# Single mutations in a nanobody designed against a YlxR domain protein

An aspartate on a helix stood out at the binding site of the target, a YlxR domain-containing protein from Micrococcales, because it formed hydrogen bonds with both CDR2 and CDR3 of the starting nanobody. All structures and effects on binding described here were computed, so they are plausible estimates and not measurements.

Target sequence: MVASGLRLKPIRTCVGCRQRDSVENLMRVVLVGNTIKINQDGNLPGRGAWFHESCSQLAIDRKGFQRALGATDLVEFEAWLRNKAENMLKSR

Starting nanobody: EVQLVESGGGLVQPGGSLTLSCAASGFTISKFLMAWYRQAPGKKRELVAGIYINGITYYMDSVKGRFTISRDNAKNSVYLQMNSLRAEDTAVYYCATSYGGFSISNPSAYALWGQGTLVTVSS

Modelled complex:
Amino acid sequence: MVASGLRLKPIRTCVGCRQRDSVENLMRVVLVGNTIKINQDGNLPGRGAWFHESCSQLAIDRKGFQRALGATDLVEFEAWLRNKAENMLKSR
Amino acid sequence: EVQLVESGGGLVQPGGSLTLSCAASGFTISKFLMAWYRQAPGKKRELVAGIYINGITYYMDSVKGRFTISRDNAKNSVYLQMNSLRAEDTAVYYCATSYGGFSISNPSAYALWGQGTLVTVSS
């Protein structure tokens, strides 16, 4: 039943911590070939996987993207994560 | 300057307890995966325990139930409570922080290491 005047946001499971959350608190990746790409705009087609940004490394270590999407190449995602960490260690 | 400083190591009898501390300066630990590694004489450095940004923890099999990693964001510090110590736990223990993007168990993934603190378990 959908309440009049109220729109519920979709709920998804983070592939890192395995907790359910509203999509507004999650990031989405999609499988493109064998790799995953961050798809914040929803403009990339295909099945997605969801994760909390703070769970990025946990999702890698638990093979969450491999289990959810069959991904075999995380190079771009891992580079994105390293770049974020490097910038934070260099912060003024 | 970014820095990690371990303390709390020492000599303890089998079955004893120690608490290791790791104080961070120059960066905020709550933004990083933090880990304890150890290196016994003649062995490779190995992951002991880790704490992810979201607070979820990892332990190597031989320490599960005996060791507890924790984080105090207000003190910018990570701790390793070690109970029921055994001779095999004798090692230099290192605190480390990860760049991310590599396996938690891969030492090359860690951007910053402390100097280490020696734990000796001997009767």

Numbering is sequential along each chain and follows no antibody scheme. The target's Asp61 shared a helix with Gln57 and Leu58, near loop residues Cys17, Ser54 and Cys55. Another helical stretch, from Glu78 to Leu89, faced the binder's CDR1 and CDR3. Each variant carried one mutation in the working design, the best nanobody up to that point, and only improvements were carried forward.

(1) The mutation p.Gly100Asp replaced a CDR3 glycine that grazed target Gln57, Leu81 and Arg82. Its predicted effect was unfavorable for binding. The variant could not be placed reliably on the target, so its contacts were unknown, but the position may have lacked room for a side chain.

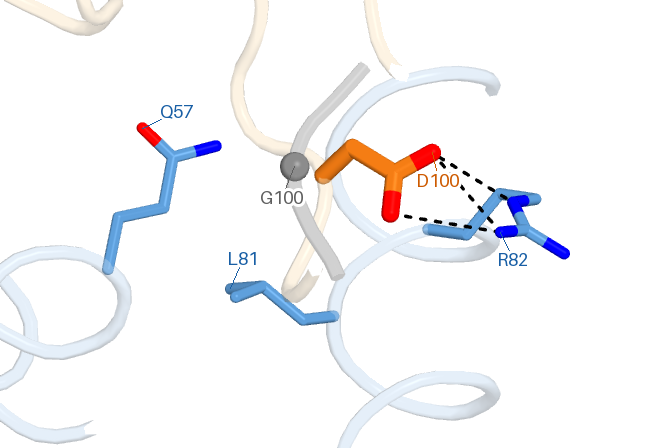
The p.Gly100Asp site, with the old residue in gray, the new side chain in orange, and target Gln57, Leu81 and Arg82 in blue. Each close-up shows one of several predicted models, with close polar atoms joined by dashes; the discussion ignores those that don't recur across predictions.

(2) In CDR2, p.Ile53Val shortened a side chain that rested against target Ser54. It left predicted binding essentially as it was. Valine kept the contact, suggesting that the extra carbon of isoleucine contributed little. The working design retained isoleucine.

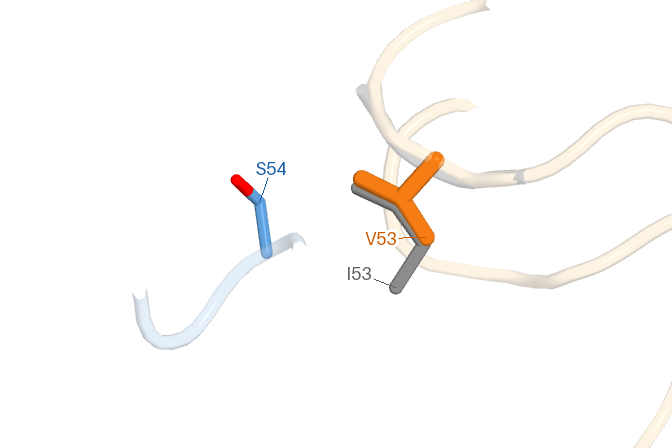
The p.Ile53Val site beside target Ser54.

(3) At the same position, p.Ile53His put a polar ring in place of the isoleucine touching target Ser54. The predicted change in binding was a decrease. No dependable bound arrangement emerged. Since valine had been tolerated, this spot probably suited a branched aliphatic side chain better than an imidazole.

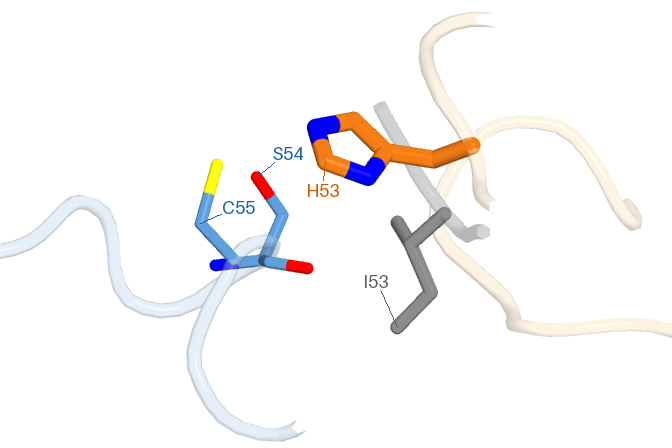
The p.Ile53His site with target Ser54 and Cys55.

(4) In CDR1, p.Phe27Ala removed a ring that lay against target Leu89. Computed binding was about the same, and the mutation was not kept. Alanine scarcely reached the leucine, but binder Val2 now contacted it, possibly making up for the missing ring.

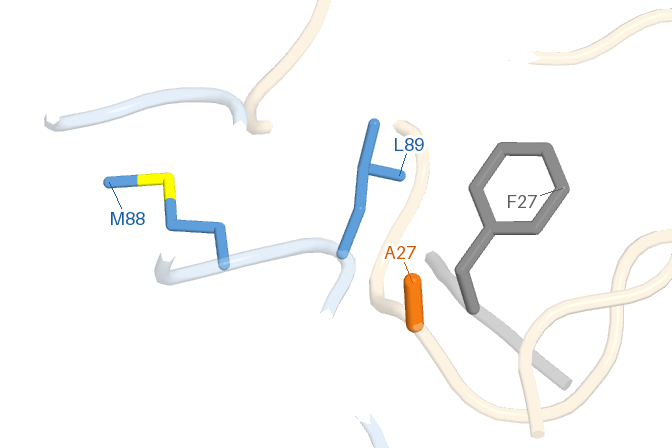
The p.Phe27Ala site with target Met88 and Leu89.

(5) The CDR3 mutation p.Ser103Asn changed a serine in marginal contact with target Gln57 and Asp61. Modelling suggested better binding, and asparagine entered the working design. It too only brushed those residues, while binder Lys31 lost its contact with target Met88. The contacts did not explain the gain.

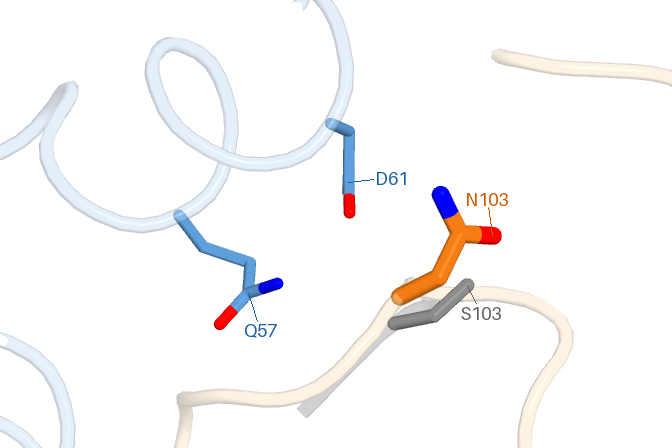
The p.Ser103Asn site with target Gln57 and Asp61.

(6) With p.Phe102Lys, a flexible cation replaced a CDR3 phenylalanine whose backbone hydrogen-bonded to target Gln57 and Glu78. Relative to the working design, modelled binding moved neither clearly up nor down, so phenylalanine stayed. Lysine kept only the bond to Gln57, and binder Lys31 regained target Met88. A contact made through the backbone plausibly tolerated very different side chains.

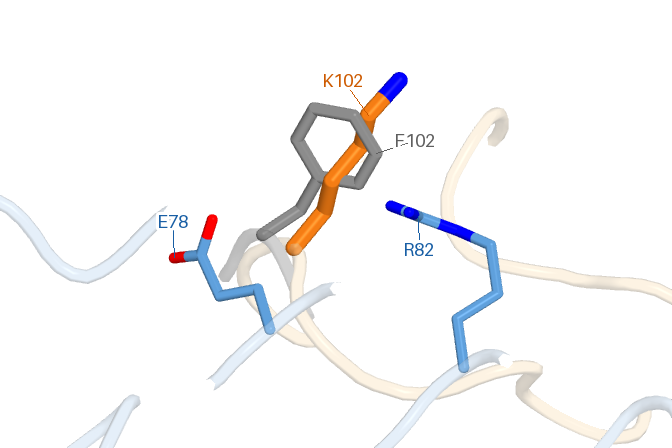
The p.Phe102Lys site with target Glu78 and Arg82.

(7) The mutation p.Gly101Ala added a methyl group to a CDR3 residue whose backbone bonded to target Gln57. The computed effect on binding was unfavorable. Binder residues 101 and 102 both lost their backbone bonds to Gln57, although binder Ser98 gained a hydrogen bond to it and binder Phe102 met target Glu78. Glycine probably allowed a loop shape that alanine could not readily adopt.

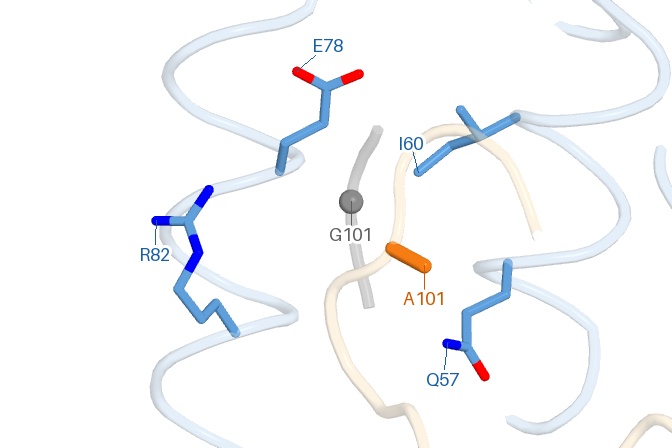
The p.Gly101Ala site with target Gln57, Ile60, Glu78 and Arg82.

(8) In CDR1, p.Phe32Tyr added a hydroxyl to the ring nestled among target Ala85, Met88 and Leu89. What this did was reduce predicted binding sharply. Tyrosine hydrogen-bonded to the Met88 backbone and kept Ala85 but lost Leu89. Binder Tyr99 gained contact with Ala85, and target Gln57 exchanged its bond to the binder's Phe102 backbone for one to Ser98. Accommodating a hydroxyl in this nonpolar patch may have shifted the wider interface.

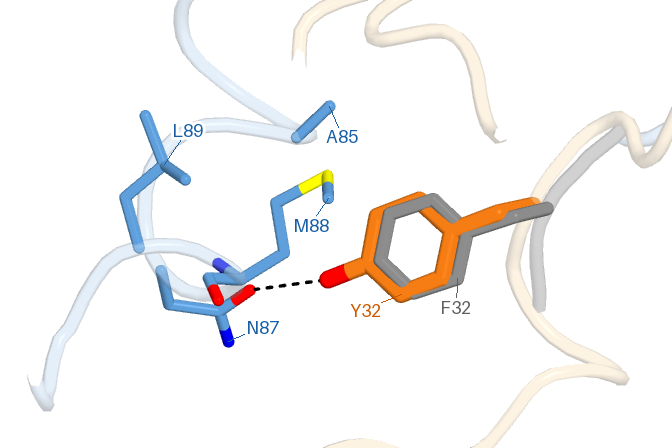
The p.Phe32Tyr site with target Ala85, Asn87, Met88 and Leu89.

(9) In CDR3, p.Tyr99Ile replaced an aromatic residue lying against target Arg82 and Glu86. The predicted change in binding was an increase, and the mutation joined Asn103 in the working design. Isoleucine contacted target Ala85 and Glu86, and the backbone of binder Gly101 gained a bond to Arg82. A compact, branched side chain apparently fitted this helix face better than a ring.

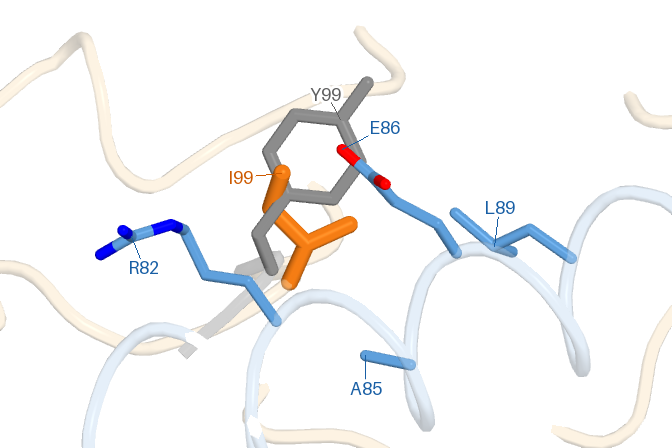
The p.Tyr99Ile site with target Arg82, Ala85, Glu86 and Leu89.

(10) The mutation p.Phe32Val substituted a small aliphatic group for the CDR1 ring spanning target Ala85, Met88 and Leu89. Much weaker binding was computed. Valine made only a glancing contact with Met88, and binder Ile99 lost target Ala85. Together with the tyrosine result, this implied that the patch needed both bulk and a nonpolar tip.

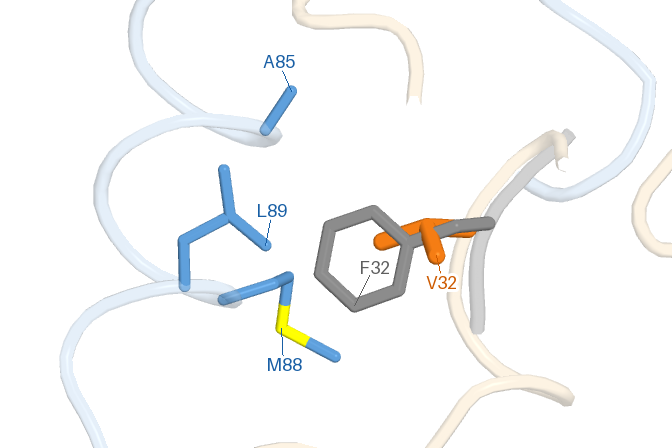
The p.Phe32Val site with target Ala85, Met88 and Leu89.

(11) In CDR2, p.Tyr52Gln replaced a tyrosine that lay across target Gln57, Leu58 and Asp61 and hydrogen-bonded to the aspartate. Modelling suggested far poorer binding, and it gave no trustworthy placement of the nanobody. Glutamine can also donate a hydrogen bond, but it presumably lacked the reach and flat packing surface of tyrosine.

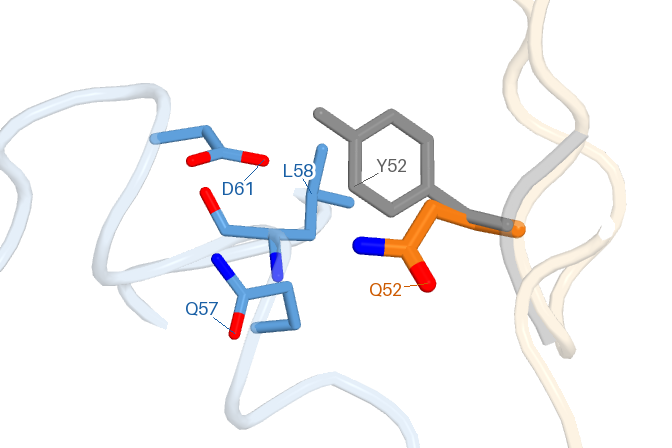
The p.Tyr52Gln variant laid onto the earlier design's pose, with target Gln57, Leu58 and Asp61.

(12) The mutation p.Ile104Arg altered a CDR3 residue that both leaned on target Asp61 and bonded to it through the backbone. Relative to the working design, modelled binding moved steeply downward. Despite its complementary charge, arginine found no stable partner. Binder Ile56 also lost target Cys17, and binder Gly101 and Phe102 lost target Arg82. Isoleucine may have been bracing the loop so that its backbone faced the aspartate.

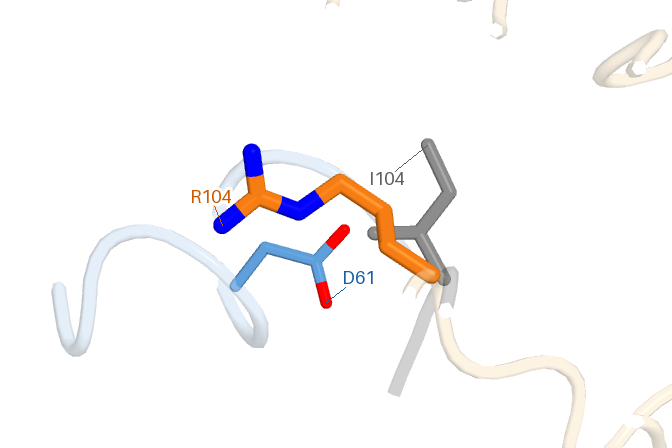
The p.Ile104Arg site beside target Asp61.

(13) Next, p.Gly100Asp was applied with Ile99 and Asn103 in place, the glycine still skimming target Gln57, Leu81 and Arg82. The predicted effect was strongly unfavorable for binding. Aspartate formed a salt bridge with Arg82, while binder Phe102 and Asn103 gained contacts with target Glu78 and Asp61, respectively. However, the backbone bonds from binder Gly101 and Phe102 to Gln57 disappeared, as did that from Gly101 to Arg82. The ion pair seemingly came at the cost of the loop's fit.

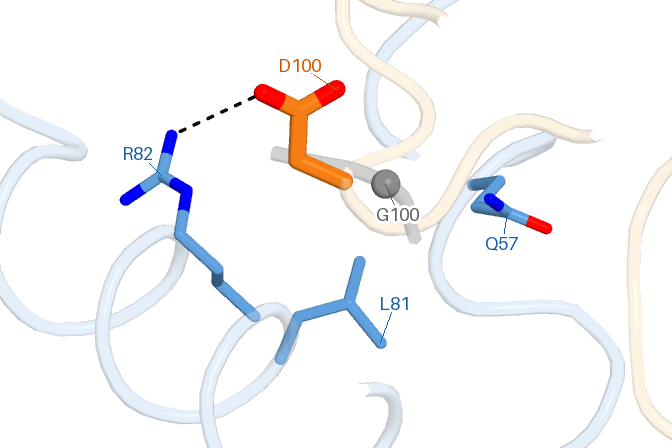
The p.Gly100Asp site with target Gln57, Leu81 and Arg82.

(14) With p.Ile99Phe, a ring replaced the CDR3 isoleucine seated against target Ala85 and Glu86. This reduced predicted binding. Phenylalanine contacted target Leu89 instead, and the backbone bonds from binder Gly101 to target Arg82 and from binder Phe102 to target Gln57 were lost. New contacts, from binder Ser98 to Gln57 and from Phe102 to target Ile60 and Glu78, did not compensate. Both aromatics had now trailed isoleucine, pointing to shape as the likely cause.

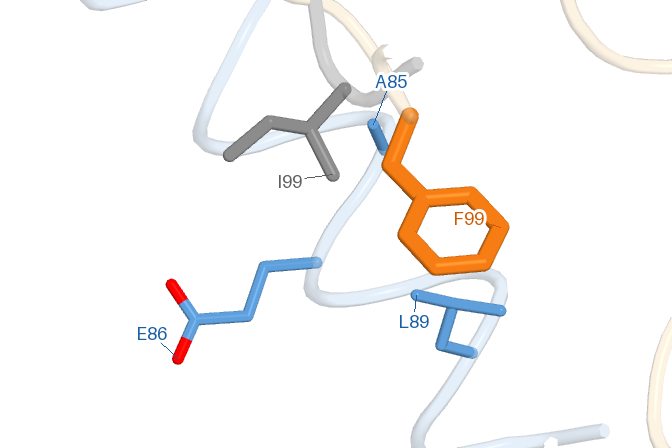
The p.Ile99Phe site with target Ala85, Glu86 and Leu89.

(15) The mutation p.Tyr52Trp enlarged the CDR2 ring that covered target Gln57 and Leu58 and bonded to Asp61. The computed change in binding was a large decrease, and the bound arrangement was uncertain. Aromatic character alone appeared insufficient, perhaps because an indole is wider and carries its hydrogen-bond donor in a different place.

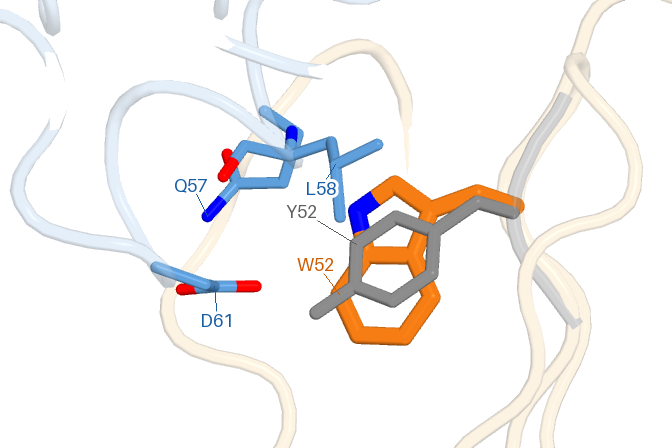
The p.Tyr52Trp variant laid onto the earlier design's pose, with target Gln57, Leu58 and Asp61.

(16) Farther along CDR3, p.Ala111Ile enlarged a residue that only just reached target Leu89. Weaker binding was computed. Isoleucine did settle against the leucine, and no loss appeared elsewhere, so the contacts left the result unexplained.

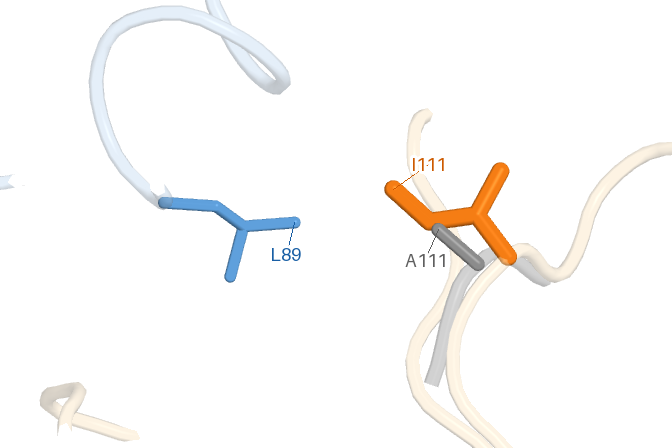
The p.Ala111Ile site beside target Leu89.

(17) The mutation p.Tyr52Met put a flexible thioether in place of the CDR2 tyrosine engaging target Gln57, Leu58 and Asp61. Modelling suggested much poorer binding and yielded no reliable complex. Methionine is hydrophobic but has neither ring nor hydroxyl. With the glutamine and tryptophan results, this suggested that the site favored the two together.

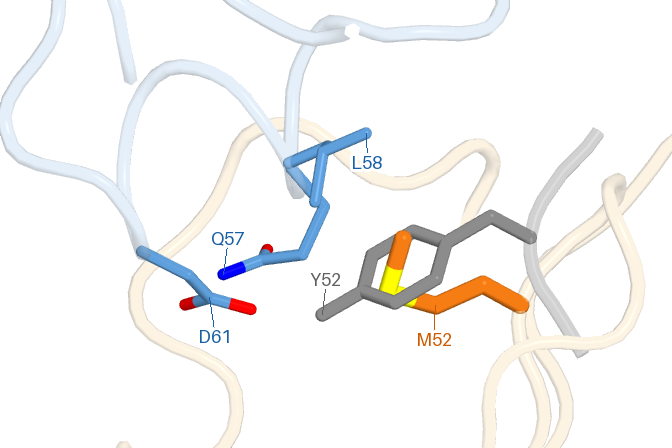
The p.Tyr52Met site with target Gln57, Leu58 and Asp61.

(18) The mutation p.Phe102Lys was made in the working design containing Ile99, where the phenylalanine rested against target Arg82 and its backbone bonded to target Gln57. Modelled binding moved upward, and lysine was kept. The bond to Gln57 persisted, while the packing against Arg82 and the bond from binder Gly101 to Arg82 were lost. These contacts did not account for the gain, and the earlier neutral result suggested that it depended on the residue at binder position 99.

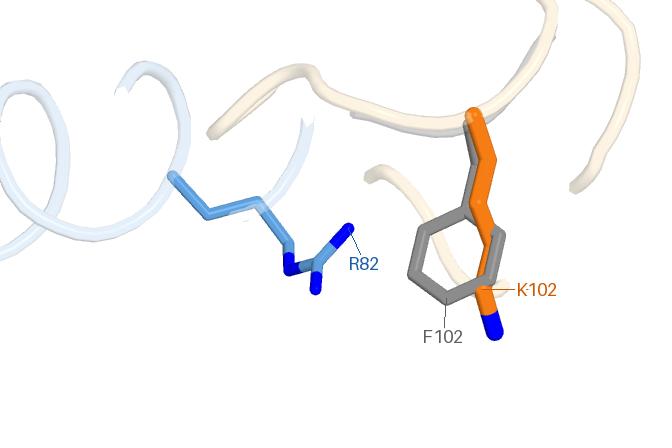
The p.Phe102Lys site beside target Arg82.

The best design overall was p.Tyr99Ile/p.Phe102Lys/p.Ser103Asn. It was predicted to bind far better than the starting nanobody, and its interface was modelled with confidence.

Final nanobody: EVQLVESGGGLVQPGGSLTLSCAASGFTISKFLMAWYRQAPGKKRELVAGIYINGITYYMDSVKGRFTISRDNAKNSVYLQMNSLRAEDTAVYYCATSIGGKNISNPSAYALWGQGTLVTVSS

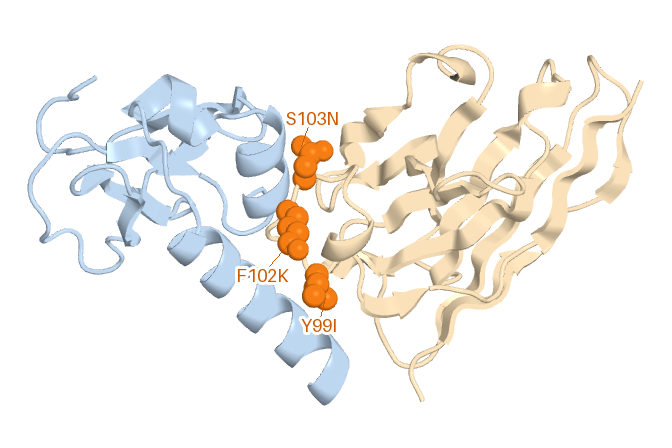
The final complex, with the target in pale blue, the binder in pale orange and the side chains changed by p.Tyr99Ile/p.Phe102Lys/p.Ser103Asn as orange spheres.

## What the predictions favored

The predictions favored a binder with two aromatic anchors. Tyr52 supplied a ring over target Gln57 and Leu58 and a hydrogen bond to target Asp61, while Phe32 supplied a large nonpolar face for target Ala85, Met88 and Leu89. Every replacement tried at either anchor was heavily penalized. Binder position 53 accepted isoleucine or valine but not histidine, and the ring at position 27 was dispensable.

In CDR3, the predictions favored glycines at positions 100 and 101, with the backbone of residues 101 and 102 bonded to target Gln57. Isoleucine was preferred at position 99, against target Ala85 and Glu86, and at position 104, against target Asp61. Binder Asn103, which hydrogen-bonded to Asp61 in the final model, was preferred to serine, and Lys102 helped only once Ile99 was present.

The predictions argued against rings at binder position 99, added bulk at 101 or 111, and aspartate at 100 or arginine at 104, even with an opposite charge nearby on the target. Variants that gave up backbone bonds to target Gln57 were consistently predicted to bind less well, whatever new contacts they gained.